# Substitutions in a nanobody directed at a C2 domain-containing protein

The target was a C2 domain-containing protein, or possibly one domain of it, with the sequence: MENMEKYVVICYAVHEEKIERYKTFDNKKDAYIFVKEDSQNLYKQKSHNSDDDWNAKIDFTCGDDGVAYLSVDDKEYIWTWEVIEIN

The starting binder was a nanobody (VHH) with the sequence: EVQLVESGGGLVQAGGSLRLSCAASGFSIGPNYMGWYRQAPGKQRVVVASILGEIYKKYPDSVKGRFTISRDNAKNTVYLQMNSLKPEDTAVYYCAKLSFILPEAAHWGQGTQVTVSS

Structure prediction before any mutation:
């Protein structure tokens, strides 16, 4: 009853088959903003740490609908972001 | 509104090839986990290919080397190229928008029948 959160953003580490982190929101707009910000932050972090072209292939896509995808090191590390509505 | 429409099924002789298409609407396939499943009569629906991004693709051993999943983001369409078809590949094939978090939250198309005659 005290929890007014209606949405959870989950960053899922596909390569480890587990949730990397999550955050809850009371509205969809803030959840979508977080997907963009969190995915872009991780993308920037991995881009700055991957200076060797032969060792790193980065594939990043962030949609406008609460979903994003980041792959580094030729799919060795993969993250997805999803927004799930909490009933 | 998420919608998935499969096409390209039909009757083919063993050893033949088919290409299935899945036209998606209501979302962009690019950042989404997409897959192809099949269901033979009396059996459970099982995965035959999945794709995330440009390079992450998975296949069960039963179709590996014969089936290829691909996509065209500009057309918002996912494909399944099926080569060296066998009678055992006879099934209804479904396109799916998948979730890594909640497998039960998958969205499915209507399915397209593939029949492989000997």
């Amino acid at each position: 009853m005290e929890n007014m959160e209606k949405y959870v953003v989950i960053c899922y580490a596909v390569h480890e088959e587990k949730i990397e982190r999550y955050k809850t929101f009371d509205n969809k707009k803030d959840a979508y903003i977080f997907v963009k910000e969190d995915s872009q932050n991780l993308y920037k972090q991995k881009s700055h740490n991957s200076d060797d072209d032969w060792n790193a292939k980065i594939d990043f896509t962030c949609g406008d609908d609460g979903v994003a995808y980041l792959s580094v090191d030729d799919k060795e590390y993969i993250w997805t972001w999803e927004v799930i509505e909490i009933n | 509104e998420v919608q998935l429409v499969e096409s390209g099924g039909g009757l083919v002789q063993a050893g033949g090839s088919l290409r299935l298409s899945c036209a998606a609407s209501g979302f962009s396939i690019g950042p989404n986990y997409m897959g192809w499943y099949r269901q033979a009569p009396g059996k459970q629906r099982v995965v035959v290919a999945s794709i995330l991004g440009e390079i992450y693709k998975k296949y069960p051993d039963s179709v590996k080397g014969r089936f290829t999943i691909s996509r065209d983001n500009a057309k918002n369409t996912v494909y399944l190229q099926m080569n060296s078809l066998k009678p055992e590949d006879t099934a209804v094939y479904y396109c799916a928008k998948l979730s890594f978090i909640l497998p039960e939250a998958a969205h499915w198309g209507q399915g397209t029948q593939v029949t492989v005659s000997s």

The site consisted mostly of β-strands. Binder CDR1 lay against target T61 and V67, CDR2 reached target V14, D59, Y69, D74, K75 and I78, and CDR3 covered target I10, Y12, V14, T80, E82 and I84. Residues are numbered sequentially along each chain, not by an antibody scheme.

Every structure and effect reported here was computed rather than measured. Each mutant was compared with the parent sequence, meaning the best design up to that point.

## 1. I101->V

Binder I101, in CDR3, rested on target I10, Y12 and I84. The binding prediction for I101->V was essentially no change, and the parent sequence was kept. Valine reached the same three residues, which suggested that this hydrophobic patch could accept a branched side chain one carbon smaller.

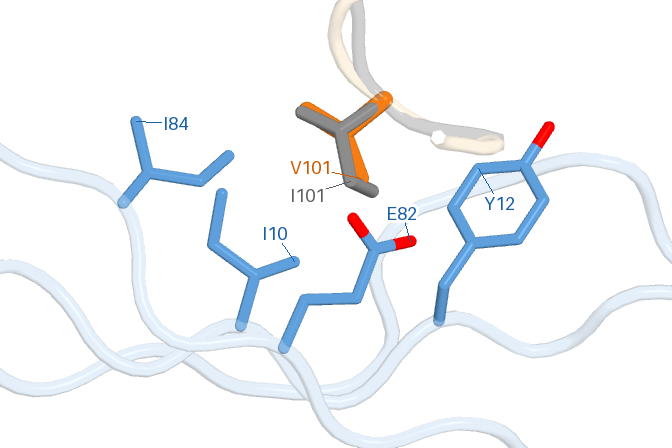
I101->V, with the old side chain in gray, the new one in orange, and target I10, Y12, E82 and I84 in blue. Each close-up shows one of several predicted models, with close polar atoms joined by dashes; only those that persist from model to model count as bonds in the text.

## 2. G53->R

Binder G53, in CDR2, only grazed target D59 and Y69. With G53->R, interaction with the target was predicted to be disfavoured. The mutant could not be placed reliably. Although arginine can pair with aspartate, the loop may have depended on the small size or backbone freedom of glycine.

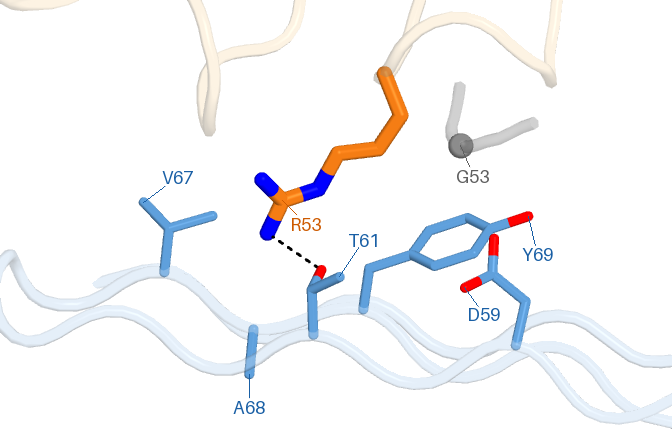
G53->R beside target D59, T61, V67, A68 and Y69.

## 3. L52->M

Binder L52, in CDR2, lay against target Y69. After L52->M, the binder was expected to bind much as before, so leucine stayed. Methionine touched target Y69 and T80, and binder I55 gained a backbone hydrogen bond to target D59. The flexible hydrophobic chain apparently fitted, but its extra contacts brought no clear advantage.

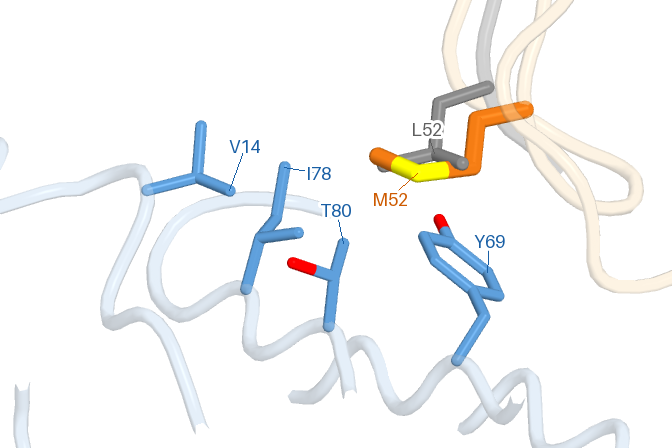
L52->M among target V14, Y69, I78 and T80.

## 4. F100->Y

Binder F100, in CDR3, sat against target Y12, V14 and T80 and made a backbone hydrogen bond to target E82. The modelled grip of the F100->Y mutant was looser than before. Its position on the target was uncertain. Tyrosine adds only a hydroxyl, which may have been crowded or costly to bury on this largely nonpolar surface.

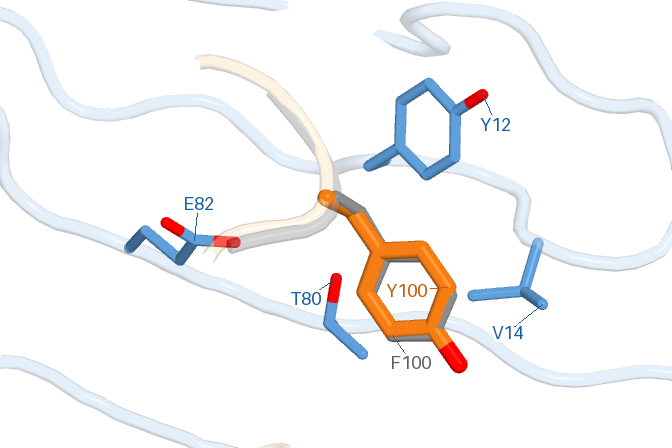
F100->Y with target Y12, V14, T80 and E82.

## 5. F100->I

Isoleucine replaced the ring of binder F100, which contacted target Y12, V14 and T80. The prediction for F100->I was a loss of binding. No dependable arrangement of the complex emerged. Isoleucine is hydrophobic but branches close to the backbone, so shape probably mattered here as well as oiliness.

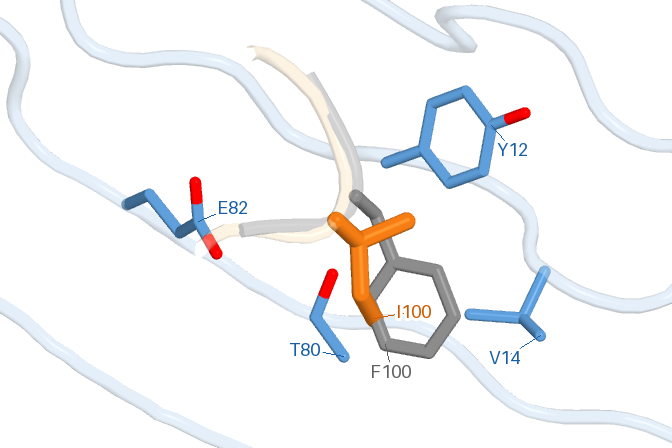
F100->I with target Y12, V14, T80 and E82.

## 6. S28->I

Binder S28, in CDR1, had marginal contact with target D65. Under S28->I, the computed interaction was about unaffected, and serine was retained. The new residue formed a backbone hydrogen bond to target D65. An isoleucine side chain offers little to a carboxylate, which may be why no benefit followed.

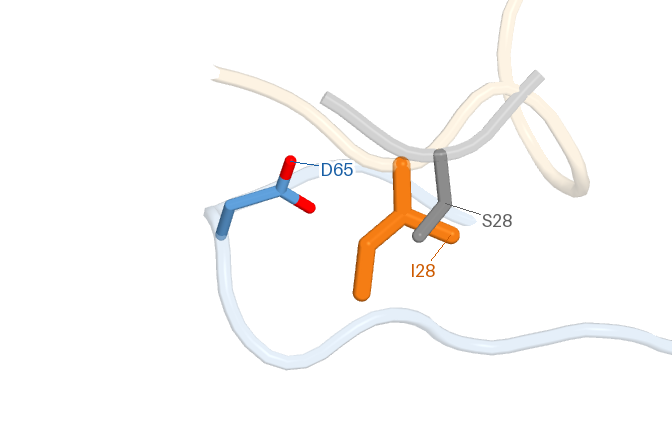
S28->I near target D65.

## 7. G53->V

Valine was placed at binder G53, which lightly touched target D59 and Y69. After G53->V, the binder was predicted to bind more loosely. Its contacts could not be assigned with confidence. Since a small neutral residue had fared like arginine, the loss of glycine seemed a likelier cause than charge.

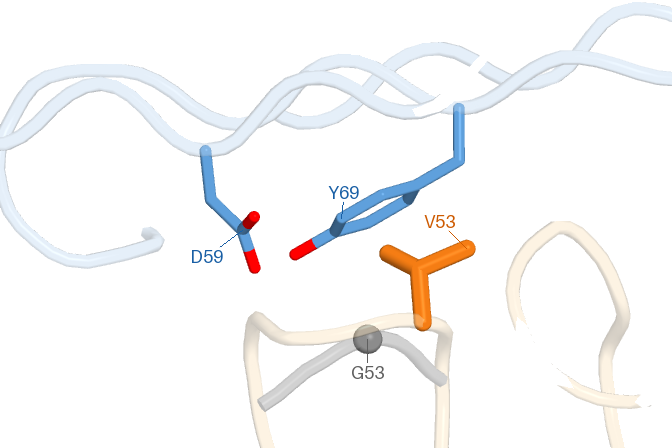
G53->V, with the mutant laid onto the earlier design's pose beside target D59 and Y69.

## 8. F100->R

Arginine replaced binder F100 over target Y12, V14 and T80, next to its backbone bond with target E82. The predicted hold of F100->R was weaker than that of the parent sequence. The model gave no trustworthy binding geometry. The nearby glutamate presumably could not compensate for exchanging a nonpolar ring for a charged group.

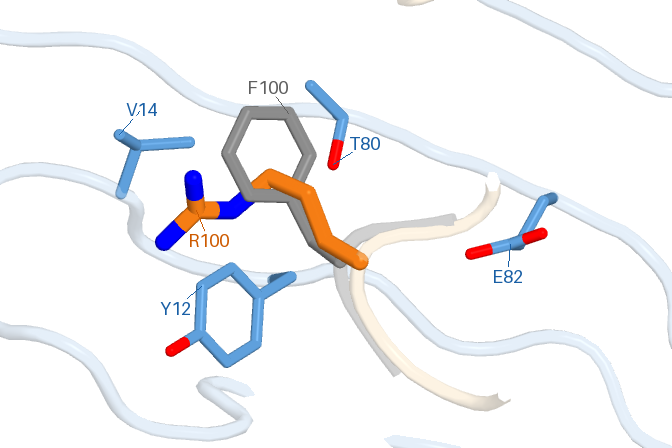
F100->R with target Y12, V14, T80 and E82.

## 9. L52->Y

Binder L52, the neighbour of target Y69, was given an aromatic side chain. With L52->Y, association was computed to be less favourable. How the mutant would sit remained unclear. Given that methionine was tolerated, the rigid, hydroxyl-bearing ring was possibly too bulky or too polar for this space.

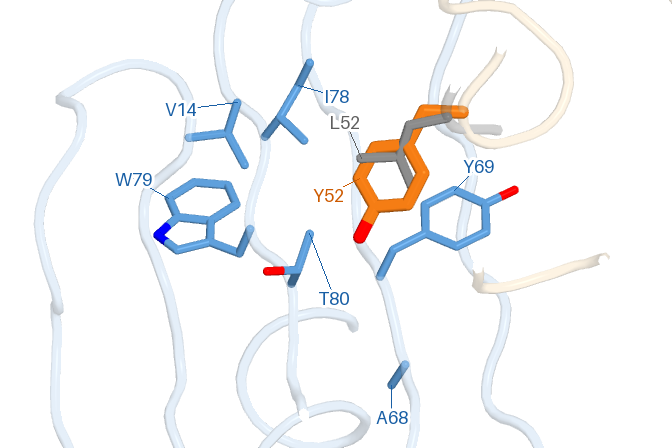
L52->Y among target V14, A68, Y69, I78, W79 and T80.

## 10. P31->F

Binder P31, in CDR1, pressed against target T61 and V67. For P31->F, the expected effect on binding was a loss. No reliable contacts were available to explain it. Proline is compact and restricts the backbone, so phenylalanine could have altered the loop's shape or crowded the target strands.

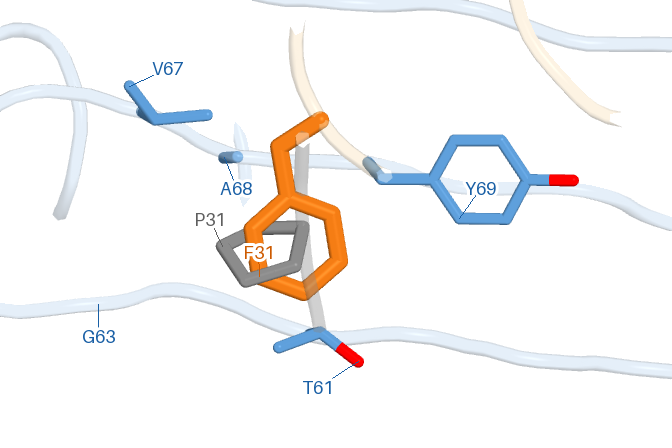
P31->F facing target T61, G63, V67, A68 and Y69.

## 11. L52->I

Binder L52, in contact with target Y69, was exchanged for its isomer. After L52->I, predicted binding stayed about the same, and the substitution was not adopted. Isoleucine still met target Y69. Together with the methionine and tyrosine mutants, this implied a preference for a medium-sized hydrophobic chain, whatever its branching.

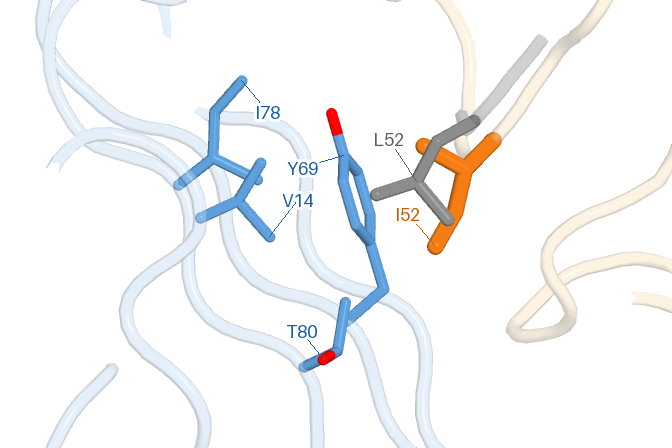
L52->I among target V14, Y69, I78 and T80.

## 12. I55->T

Binder I55, in CDR2, leaned on target D74 and K75, with a backbone hydrogen bond to the latter. The modelled grip of I55->T was tighter than before, and this mutant became the parent sequence. Threonine only brushed target K75, so new contacts did not explain the gain. A smaller, polar residue may have better suited two charged neighbours that favour staying hydrated.

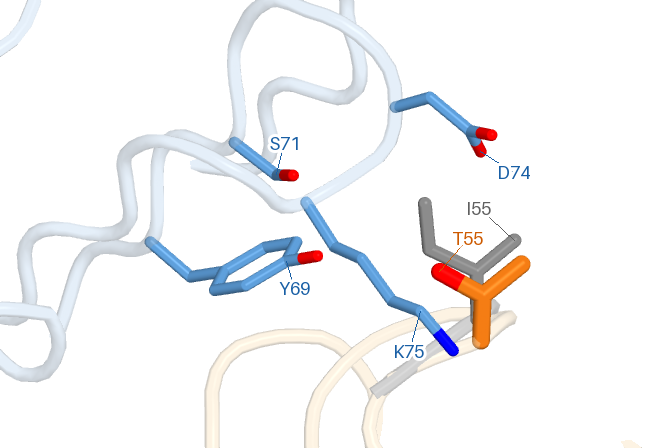
I55->T beside target Y69, S71, D74 and K75.

## 13. L98->M

Binder L98, in CDR3, had no persistent contact with the target. The binding prediction for L98->M was a gain, and it was carried forward alongside I55->T. Methionine made no lasting contact either, leaving the result without a direct explanation. It may have influenced how the loop presented binder residues 99 to 102.

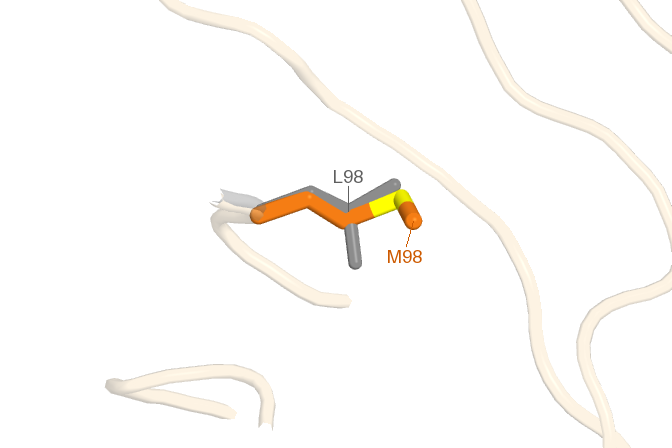
L98->M, with no target residue close enough to be drawn.

## 14. Y56->K

Binder Y56, in CDR2, covered target V14 and I78. Under Y56->K, interaction was predicted to be strongly disfavoured. The mutant had no well-defined placement. Both target residues are aliphatic, and a flexible chain ending in a charge was probably a poor replacement for a broad ring over them.

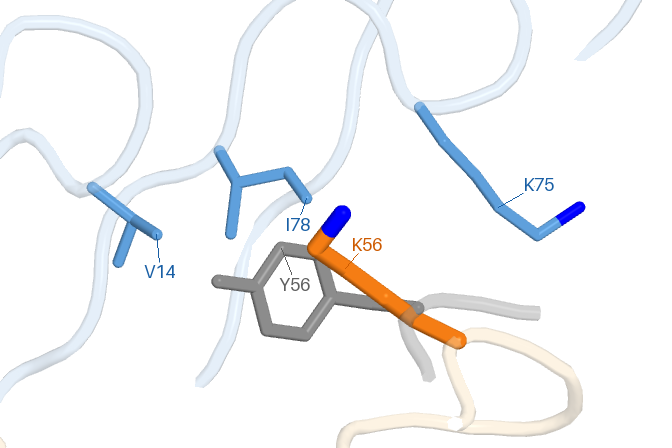
Y56->K with target V14, K75 and I78.

## 15. P103->Q

Binder P103, in CDR3, did not consistently touch the target. After P103->Q, the binder was expected to bind more tightly, and the substitution joined I55->T and L98->M in the parent sequence. Glutamine had no steady partner on the target, but contacts appeared elsewhere. Binder P31 reached target A68, while target D65 gained a hydrogen bond from binder N32 and a salt bridge with binder K97. Releasing proline's backbone constraint may have let the loops settle differently.

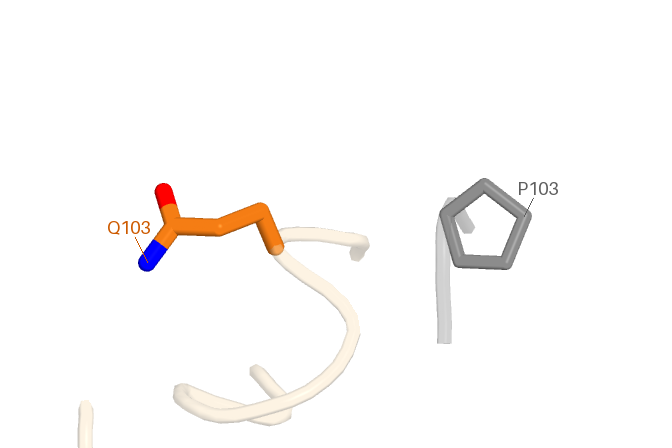
P103->Q, with the old binder laid onto the new pose and no target residue near enough to be drawn.

## 16. G53->W

In the new parent sequence, binder G53 made only glancing contact with target Y69. The computed grip of G53->W was looser than before. Tryptophan lay against target D59, T61, Y69 and K75 and hydrogen-bonded to that aspartate. However, binder L52 lost a contact it had by then acquired with target T80, and binder Y56 lost target I78. The large ring seemingly made its own contacts by shifting CDR2 away from more useful ones.

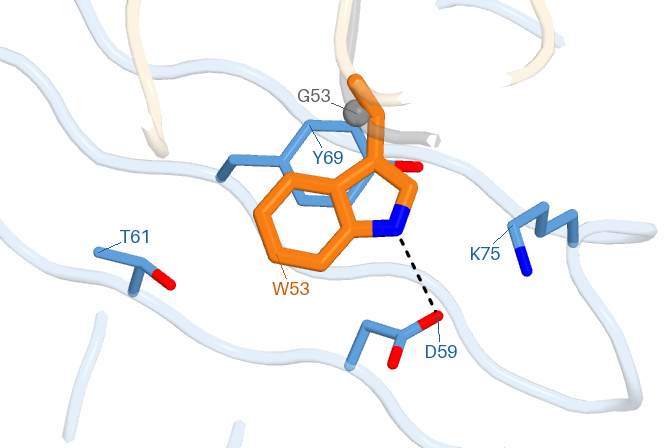
G53->W among target D59, T61, Y69 and K75.

## 17. Y56->W

Binder Y56, lying on target V14 and I78, was given a larger ring. The prediction for Y56->W was no appreciable change in binding, so tyrosine remained. Tryptophan covered the same pair. Set against the lysine mutant, this suggested that a broad aromatic face mattered more than the tyrosine hydroxyl.

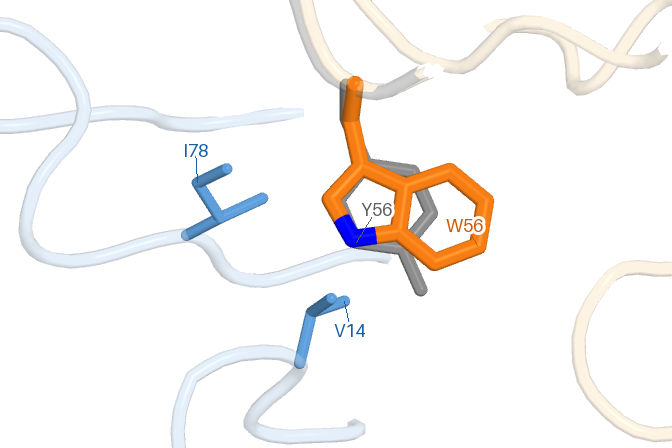
Y56->W with target V14 and I78.

## 18. F100->M

Methionine replaced binder F100, whose ring spanned target Y12, V14 and T80. With F100->M, the modelled interaction was far less favourable. Methionine kept target Y12 and V14 and the backbone hydrogen bond to target E82, but no longer reached target T80. That difference alone seemed small for so large an effect. As tyrosine, isoleucine and arginine had also fared worse, the site probably preferred a flat, rigid, wholly nonpolar ring.

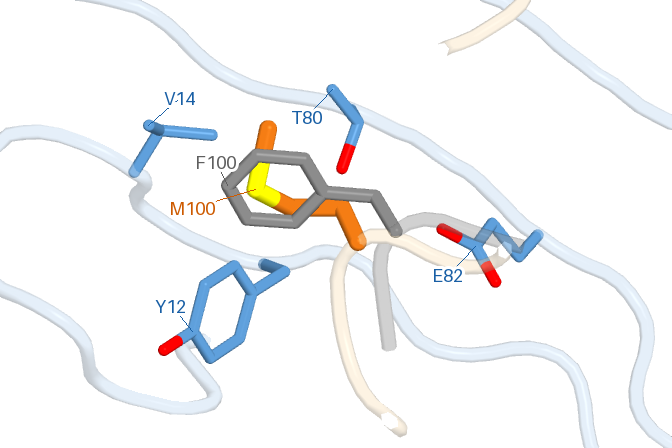
F100->M with target Y12, V14, T80 and E82.

## 19. G53->E

Glutamate was introduced at binder G53, which just reached target Y69. After G53->E, the binder was predicted to bind more weakly, and glycine was kept. Glutamate rested on target Y69 but brought its negative charge close to target D59. Binder F27 gained contact with target D65, whereas binder L52 and Y56 lost target T80 and I78, respectively. Repulsion may have contributed, but the same two losses with tryptophan pointed to a shared disturbance of CDR2.

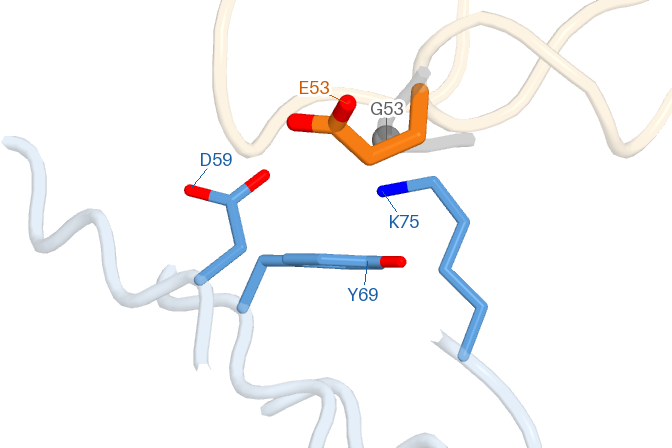
G53->E beside target D59, Y69 and K75.

## The final design and the preferences of the target

The best design of the series combined I55->T, L98->M and P103->Q: EVQLVESGGGLVQAGGSLRLSCAASGFSIGPNYMGWYRQAPGKQRVVVASILGETYKKYPDSVKGRFTISRDNAKNTVYLQMNSLKPEDTAVYYCAKMSFILQEAAHWGQGTQVTVSS

Its predicted binding was far better than that of the starting sequence, and its interface was modelled with confidence.

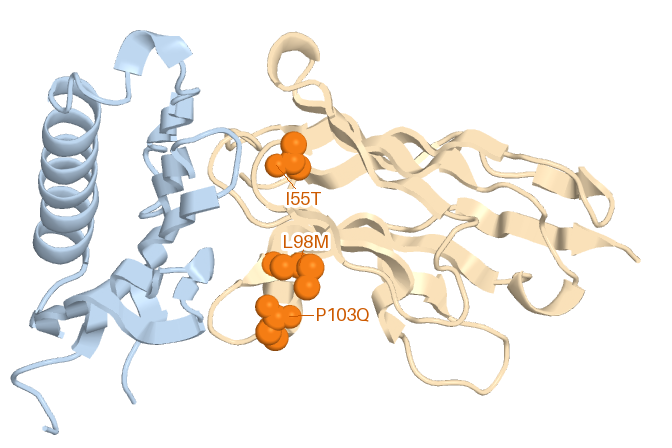
The whole final complex, with the target in pale blue, the binder in pale orange and side chains that differ from the start as orange spheres.

The predictions favoured an interface built around two aromatic binder residues. Position 100 was best served by phenylalanine, on target Y12, V14 and T80, while position 56 accepted tyrosine or tryptophan over target V14 and I78. Around them, aliphatic residues were suitable: leucine, isoleucine or methionine at binder position 52 against target Y69, and isoleucine or valine at binder position 101 against target I10, Y12 and I84. Binder P31 lay on target T61, V67 and A68, and binder L102 on target I84.

Polar contacts completed the modelled interface, with binder N32 and K97 engaging target D65 and binder S99 bonding to target E82, although these positions, like binder L102, were never varied. Threonine was preferred to isoleucine at binder position 55, where it finally rested on target K75. Binder M98 and Q103 were favoured without steady contacts of their own, possibly through the shape of CDR3.

The predictions argued against replacing binder F100, putting lysine at position 56, or placing the tested aromatic residues at positions 31 and 52. They also favoured leaving binder G53 without a side chain, even when a replacement touched more of the target.